Mutating a nanobody against a MoaD/ThiS family protein

The target is a MoaD/ThiS family protein from Halobacteroidaceae, with the sequence: MKVTVRLFATLKDFFPKNQKKVLVELEAGSTVNEVVEYFGIPQTTPLIIKVNGRSGSKSTVLKDGDRVGIFPPVGGG

The starting nanobody, numbered sequentially along its chain, is: EVQLVESGGGLVQAGGSLRLSCVASGIAIEYMNLAWYRQPPGNERDWVATISRKAKSYADSVKGRFTVSRDNAKNTLYLQMNSLEPEDTATYYCWDIRRRIWGQGTLVTVSS

Co-folded model of the target and the binder:
């Protein structure tokens, strides 16, 4: 299956500079956590996850054609 | 110690094909997240493709022409490059994403 991934803000350090988005080919049944690991984002990094514009988590199961956005937490004091 | 050594570069005519190899040592390639980058003459290194145990992806400029793969028994990462264009001329590097280790590079020249 294939999903489209964007990383935002400081997470762009884990993202190729010559791309605005990356189409990732994954095994069927993969979760957002496989995307996190694929880009080399440490498991201890706090993340906000959107799947197709809706809130998700590392455990959200992905489907072909999904759009995944990953953001650092907003420092809302 | 983890080391990466690229080979297979050379001179090829436009429209041709070439397969690059990256031999890893020090750790089994199956457990590495590895990428191919390329540096055109006078330019920065650009991402080409990434492969992990369960995933792979390609830069827009090479999709459909390049295929990344690995052979776990030979501890080797491959980049199959088809339909080569002069714009593909670059030094190609393999990169260990987690350990941030570069290979020495292999030069690919595509002539018109």
């Amino acid at each position: 299956m294939k999903v489209t991934v964007r990383l935002f803000a400081t997470l762009k350090d884990f993202f190729p500079k010559n791309q605005k988005k990356v189409l990732v080919e994954l095994e069927a049944g993969s979760t957002v956590n496989e995307v996190v690991e694929y880009f080399g984002i440490p498991q201890t990094t706090p993340l906000i996850i959107k799947v197709n514009g809706r809130s998700g988590s590392k455990s959200t199961v992905l489907k072909d054609g999904d759009r995944v956005g990953i953001f650092p937490p907003v420092g809302g004091g | 110690e983890v080391q990466l050594v690229e080979s297979g570069g050379g001179l090829v005519q436009a429209g041709g094909s070439l397969r690059l190899s990256c031999v890893a040592s020090g750790i089994a390639i199956e457990y590495m997240n590895l990428a191919w980058y390329r540096q055109p003459p006078g330019n920065e290194r650009d991402w080409v493709a990434t492969i992990s145990r369960k995933a792979k992806s390609y830069a827009d400029s090479v999709k459909g022409r390049f295929t990344v793969s690995r052979d776990n028994a030979k501890n080797t990462l491959y980049l199959q490059m088809n339909s080569l264009e002069p714009e593909d001329t670059a030094t190609y590097y393999c990169w260990d994403i987690r350990r941030r280790i570069w290979g020495q590079g292999t030069l690919v020249t595509v002539s018109s």

All structures and effects described here are computed predictions, and none has been confirmed by experiment.

Mutant 1. T50N is expected to hurt. The nanobody's Thr50, in CDR2, rests against Tyr38 on a target helix and hydrogen bonds to it through its own backbone. Asn50 does both as well, so the contacts do not explain the drop. The starting nanobody remains the best design so far.

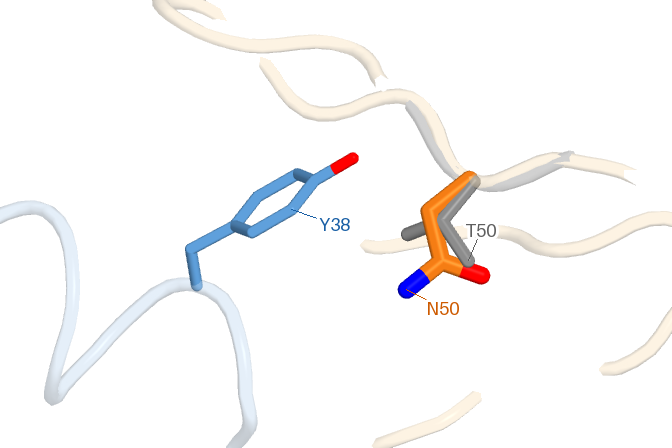
T50N beside the target's Tyr38, with the old side chain in gray, the new one in orange and target residues in blue. Throughout, dashed lines are the polar contacts of just the one model drawn; a bond that most other predictions lack is treated as absent in the text.

Mutant 2. With K54S, predicted affinity is lower. Lys54 in CDR2 lies against Glu27 in a target loop, and serine keeps that contact and even adds a backbone-to-backbone hydrogen bond to it. The target is acidic here, with Glu34 also nearby, so giving up a long, positively charged side chain may cost more than the new bond returns. Lys54 stays.

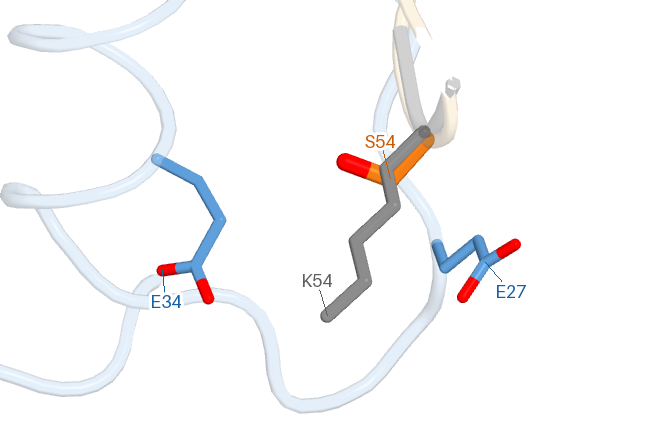
K54S with the target's Glu27 and Glu34.

Mutant 3. N33P/K56R/I97L is a poorer predicted binder. In CDR1, Asn33 hydrogen bonds to the backbone of the target's Glu37, whereas proline leans on Tyr38 instead. Arg56 in CDR2 keeps the backbone pairing with the target's Glu25 but loses the packing that lysine made there. In CDR3, Leu97 settles against the target's Phe39, which isoleucine only grazed. Elsewhere, Lys54 gains contact with the target's Glu34, and Thr50 loses its hydrogen bond to Tyr38. The drop cannot be assigned to any one mutation, and none is kept.

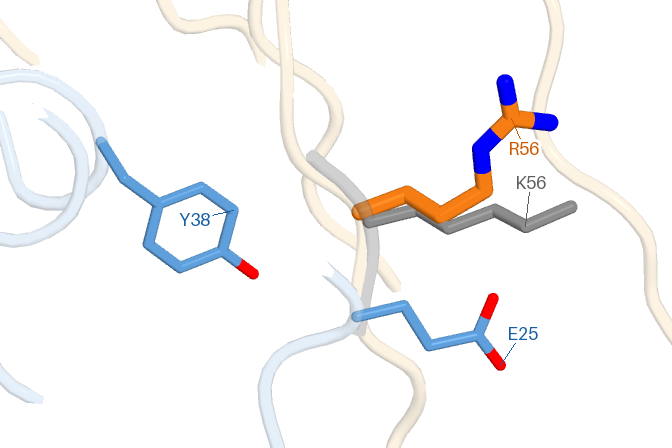
K56R with the target's Glu25 and Tyr38.

Mutant 4. R53F is predicted to be harmful. Arg53 in CDR2 only brushes the target's Glu27, and phenylalanine finds no lasting contact at all. As with K54S, a positive charge disappears from beside an acidic patch, so the loss may be electrostatic, an effect that needs no close packing. Arginine is retained.

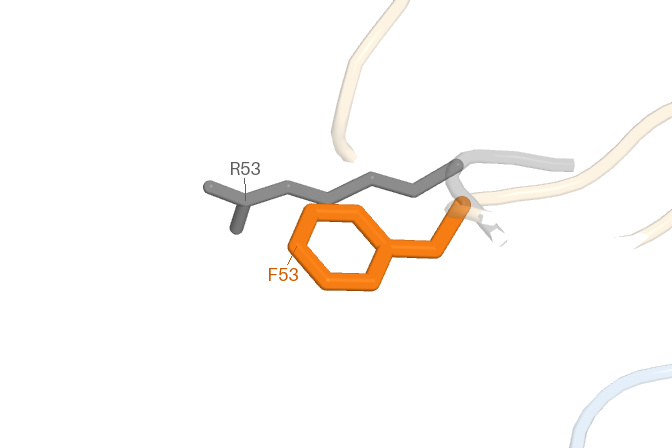
R53F, with no target residue close enough to be drawn.

Mutant 5. I97V makes the modelled interaction stronger. Ile97 in CDR3 sits at the rim of the interface, in faint contact with the target's Tyr38, Phe39 and Gly40. Valine, one carbon smaller, grazes only the last two. It makes no new contact to account for the gain, though a smaller branched side chain may fit more easily at the end of the target helix. This becomes the best design so far.

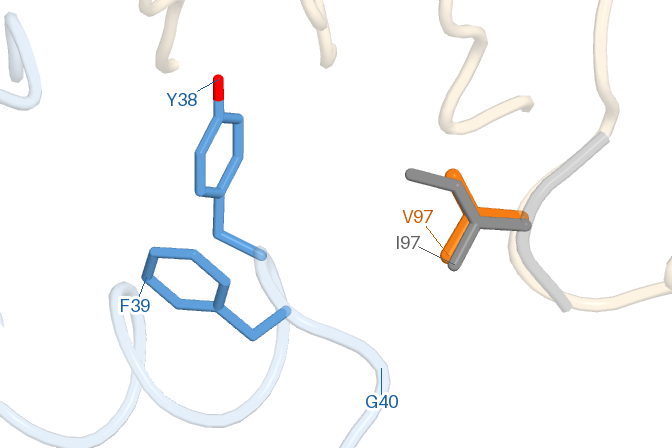
I97V with the target's Tyr38, Phe39 and Gly40.

Mutant 6. For S52T/A55I/A59G, all in CDR2, predicted affinity is much lower. Thr52 lies against the target's Tyr38 as serine did. Ile55 keeps alanine's contacts with the target's Leu26 and Tyr38 and also reaches Val24, while Gly59 gives up a faint contact with the target's Asn18. The neighbors fare badly: Thr50 loses its hydrogen bond to Tyr38, and Lys54 loses both its packing against Glu27 and the backbone bond it makes there in the best design so far. Extra bulk may be pushing CDR2 off the target, but the three mutations cannot be separated. All are dropped.

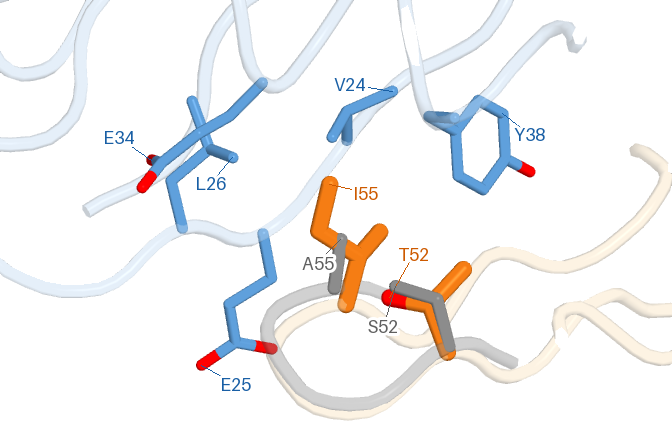
A55I and S52T with the target's Val24, Glu25, Leu26, Glu34 and Tyr38.

Mutant 7. T50I is expected to hurt badly. Isoleucine preserves both the packing and the backbone hydrogen bond to the target's Tyr38, and the changes show up in the nanobody's framework. Trp47 loses its backbone bond to the target's Asn18 and its contact with Gln19, while Glu44 gains a salt bridge to the target's Lys17 and Asp60 packs against Gln19. This suggests that replacing threonine's hydroxyl with a larger hydrocarbon group shifts how the nanobody sits. Thr50 stays.

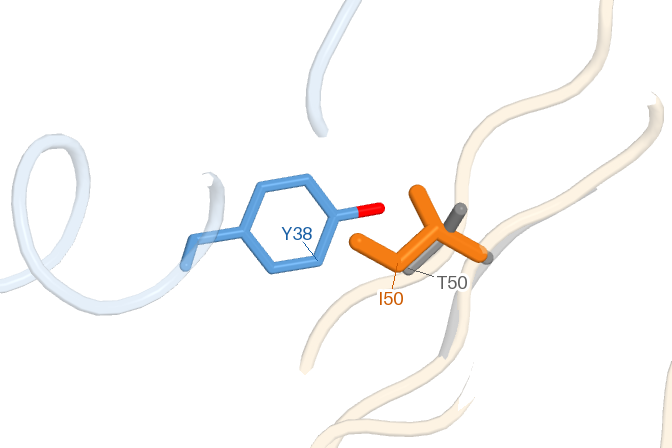
T50I next to the target's Tyr38.

Mutant 8. T50I/K54G/S57V is a far poorer predicted binder. No reliable pose emerges, so we can only say what was there before. Thr50 and Lys54 held the target's Tyr38 and Glu27, respectively. Ser57, also in CDR2, nestled against the target's Val24 and Tyr38, hydrogen bonding to the tyrosine through both backbone and side chain. T50I is already costly alone, and the share of the other two is unclear from this mutant, which is set aside.

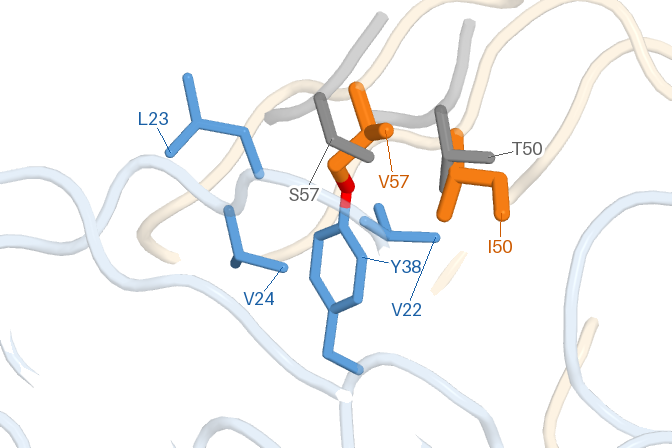
S57V and T50I with the target's Val22, Leu23, Val24 and Tyr38.

Mutant 9. The modelled interaction gets much weaker with V97P. Valine's light touch on the target's Phe39 and Gly40 disappears, and proline makes no steady contact in its place. That seems too little to explain so large an effect. Proline restricts the backbone and removes an amide hydrogen, so it may distort CDR3 itself. Valine is retained.

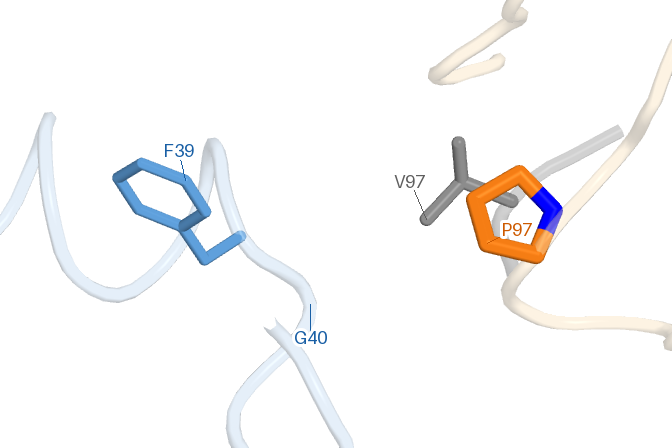
V97P with the target's Phe39 and Gly40.

Mutant 10. N33W/T50Y/K54N is predicted to be very harmful. The original residues contact the target's Glu37, Tyr38 and Glu27, respectively, but the mutant cannot be placed on the target with any confidence. Two large aromatic rings may well crowd the helix, and the positive charge at position 54 is gone too. Which matters most is unknown, and none of the three goes forward.

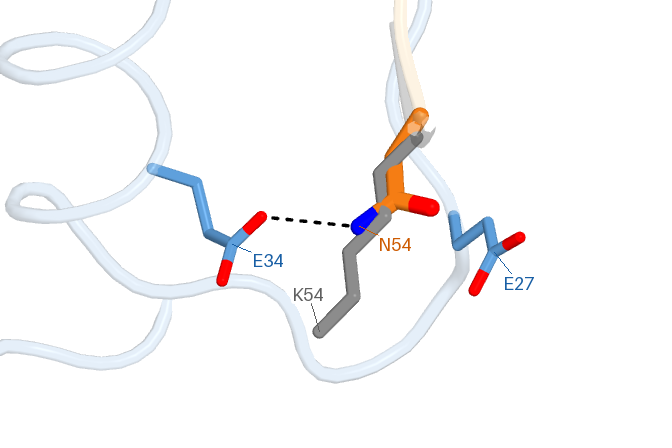
K54N with the target's Glu27 and Glu34.

Mutant 11. T50D sharply lowers predicted affinity. Aspartate still packs against the target's Tyr38 and keeps the backbone bond to it, but Lys54 loses its backbone pairing with Glu27. A negative charge is probably unwelcome against an aromatic ring on an acidic surface. Yet neutral asparagine and nonpolar isoleucine also score below threonine in predicted binding, so the broader inference is that position 50 suits threonine's compact shape and hydroxyl. It is left unchanged.

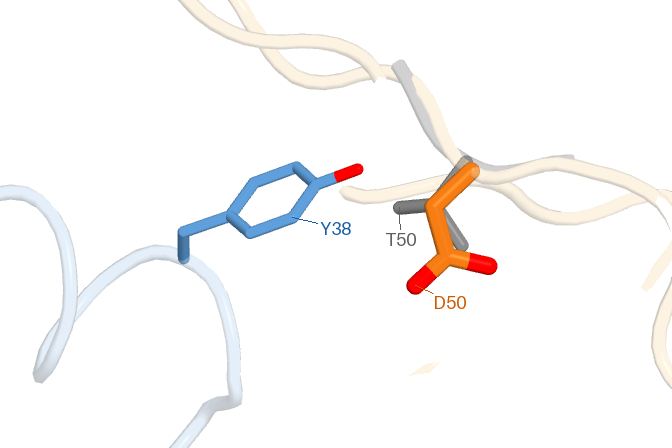
T50D beside the target's Tyr38.

Mutant 12. A55S is expected to hurt a great deal. The methyl group of Ala55 sits against the target's Leu26 and Tyr38, where strand and helix meet. Serine keeps only the tyrosine contact, and neighboring Lys54 again loses its backbone bond to Glu27. A hydroxyl is probably hard to accommodate in this nonpolar niche. Together with the earlier mutant containing A55I, this hints at a site that is both hydrophobic and tight, and alanine stays.

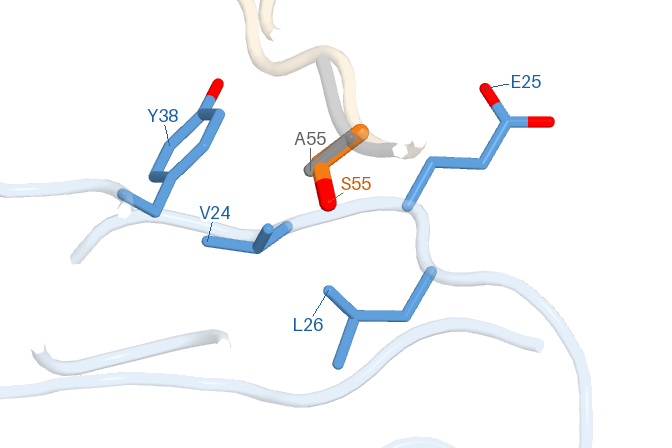
A55S with the target's Val24, Glu25, Leu26 and Tyr38.

Mutant 13. S57V on its own gives a much poorer predicted binder. As in mutant 8, there is no trustworthy pose from which to read new contacts. Valine cannot make serine's side-chain hydrogen bond to the target's Tyr38, and it brings a branched group into the narrow space beside Val24 and Tyr38. Crowding is a plausible cause, and the mutation is not kept.

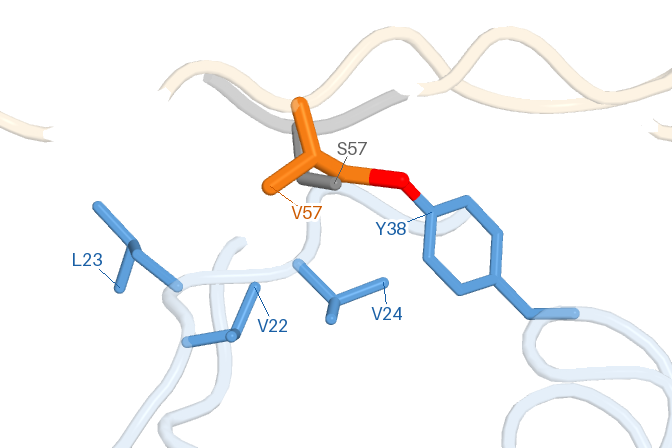
S57V with the target's Val22, Leu23, Val24 and Tyr38.

Mutant 14. K56N/S57G/R98N is expected to help. Asn56 keeps the backbone pairing with Glu25 on the target strand, without lysine's packing. Gly57 keeps the backbone bond to the target's Tyr38 but gives up serine's side-chain bond and its packing against Val24 and Tyr38. In CDR3, Asn98 just reaches the target's Gly40, where arginine had no steady partner. Thr50 also loses its hydrogen bond to Tyr38, and Ser52 its contact with that ring. The contacts mostly thin out, so they do not explain the gain, and no single mutation can take the credit. Still, the hydroxyl at position 57 is dispensable in this combination, which points to bulk as the trouble with valine. All three mutations join I97V in the best design so far.

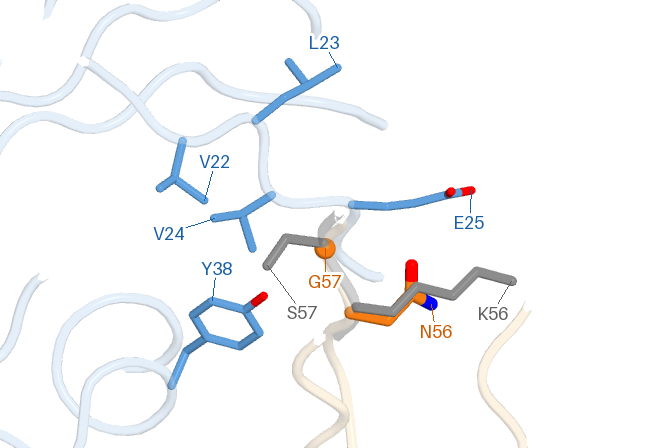
K56N and S57G with the target's Val22, Leu23, Val24, Glu25 and Tyr38.

Mutant 15. With R53F/K54P/N98A, the modelled interaction is far weaker. No dependable pose is found. Beforehand, Lys54 lay against the target's Glu27 and Glu34 and paired with the backbone of Glu27, while Arg53 and Asn98 made only glancing contacts with Glu27 and Gly40, respectively. The mutant removes two positive charges from the acidic patch, and proline may also disrupt the backbone pairing. R53F was unfavorable alone, but the blame cannot be divided further, and all three are discarded.

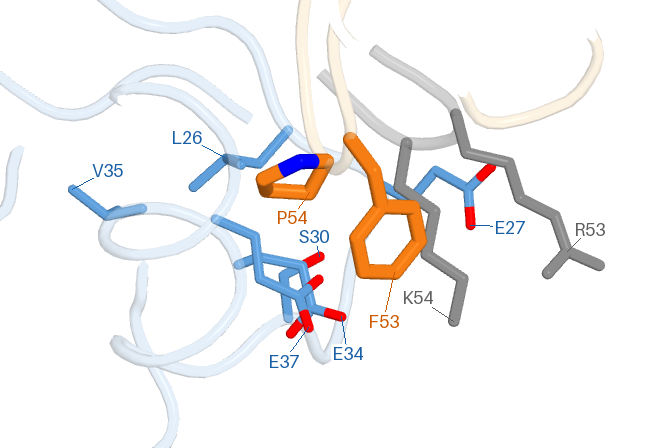
K54P and R53F, laid onto the earlier design's pose, with the target's Leu26, Glu27, Ser30, Glu34, Val35 and Glu37.

Mutant 16. N33V raises predicted affinity. This CDR1 residue trades its hydrogen bond to the backbone of the target's Glu37 for packing against Tyr38, and Thr50 recovers its backbone bond to that tyrosine. A compact nonpolar side chain against the ring appears to be worth more than the polar bond. Proline made a similar contact in mutant 3, but it has different backbone demands and came with two other mutations. N33V is kept.

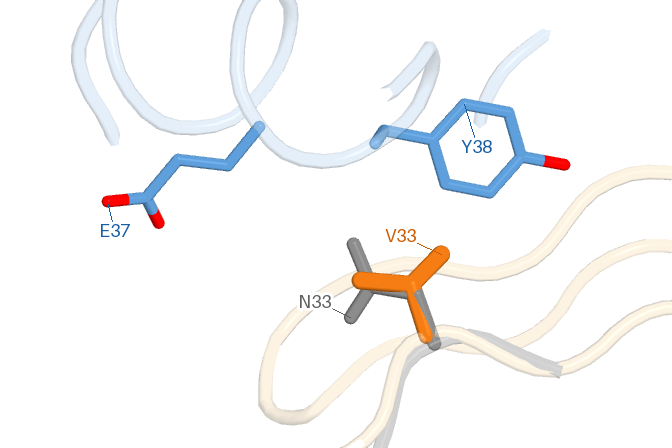
N33V with the target's Glu37 and Tyr38.

The best design overall is N33V/K56N/S57G/I97V/R98N, a far better predicted binder than the starting nanobody, with a confidently modelled interface. Its sequence is: EVQLVESGGGLVQAGGSLRLSCVASGIAIEYMVLAWYRQPPGNERDWVATISRKANGYADSVKGRFTVSRDNAKNTLYLQMNSLEPEDTATYYCWDVNRRIWGQGTLVTVSS

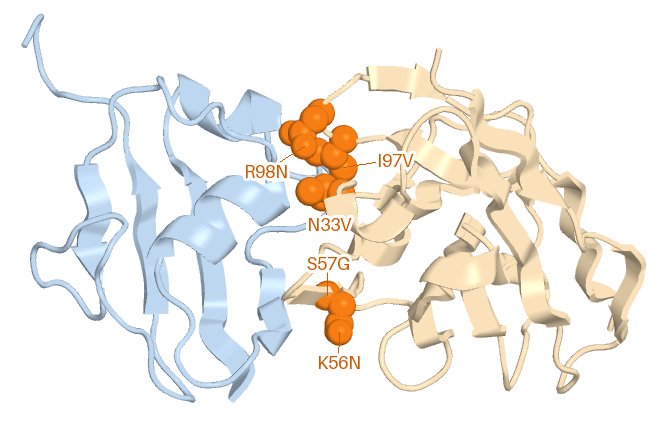
The whole final complex, with the target in pale blue, the nanobody in pale orange and the side chains that differ from the start as orange spheres.

The predictions favor a binder that surrounds the target's Tyr38 with small residues. On the nanobody, that means compact, nonpolar Val33 and Ala55 against the ring, with Thr50 and Gly57 hydrogen bonding to the tyrosine through their backbones. Asn56 and Lys54 pair backbone to backbone with the target's Glu25 and Glu27. Positive charge is favored at positions 53 and 54, where Lys54 forms a salt bridge with the target's Glu34, and valine is preferred at position 97 on the rim.

The framework supplies the rest, though its residues were never varied. Trp47 packs against the target's Pro16, Gln19 and Val22 and bonds to Asn18 through its backbone, Asp60 hydrogen bonds to Gln19, and Glu44 forms a salt bridge with Lys17.

The predictions argue against replacing Thr50, putting a hydroxyl at position 55, adding branched bulk at 57, placing proline at 97, or removing the positive charges that face the acidic patch. Around Tyr38, they seem to reward a close fit of small side chains more than additional contacts from large ones.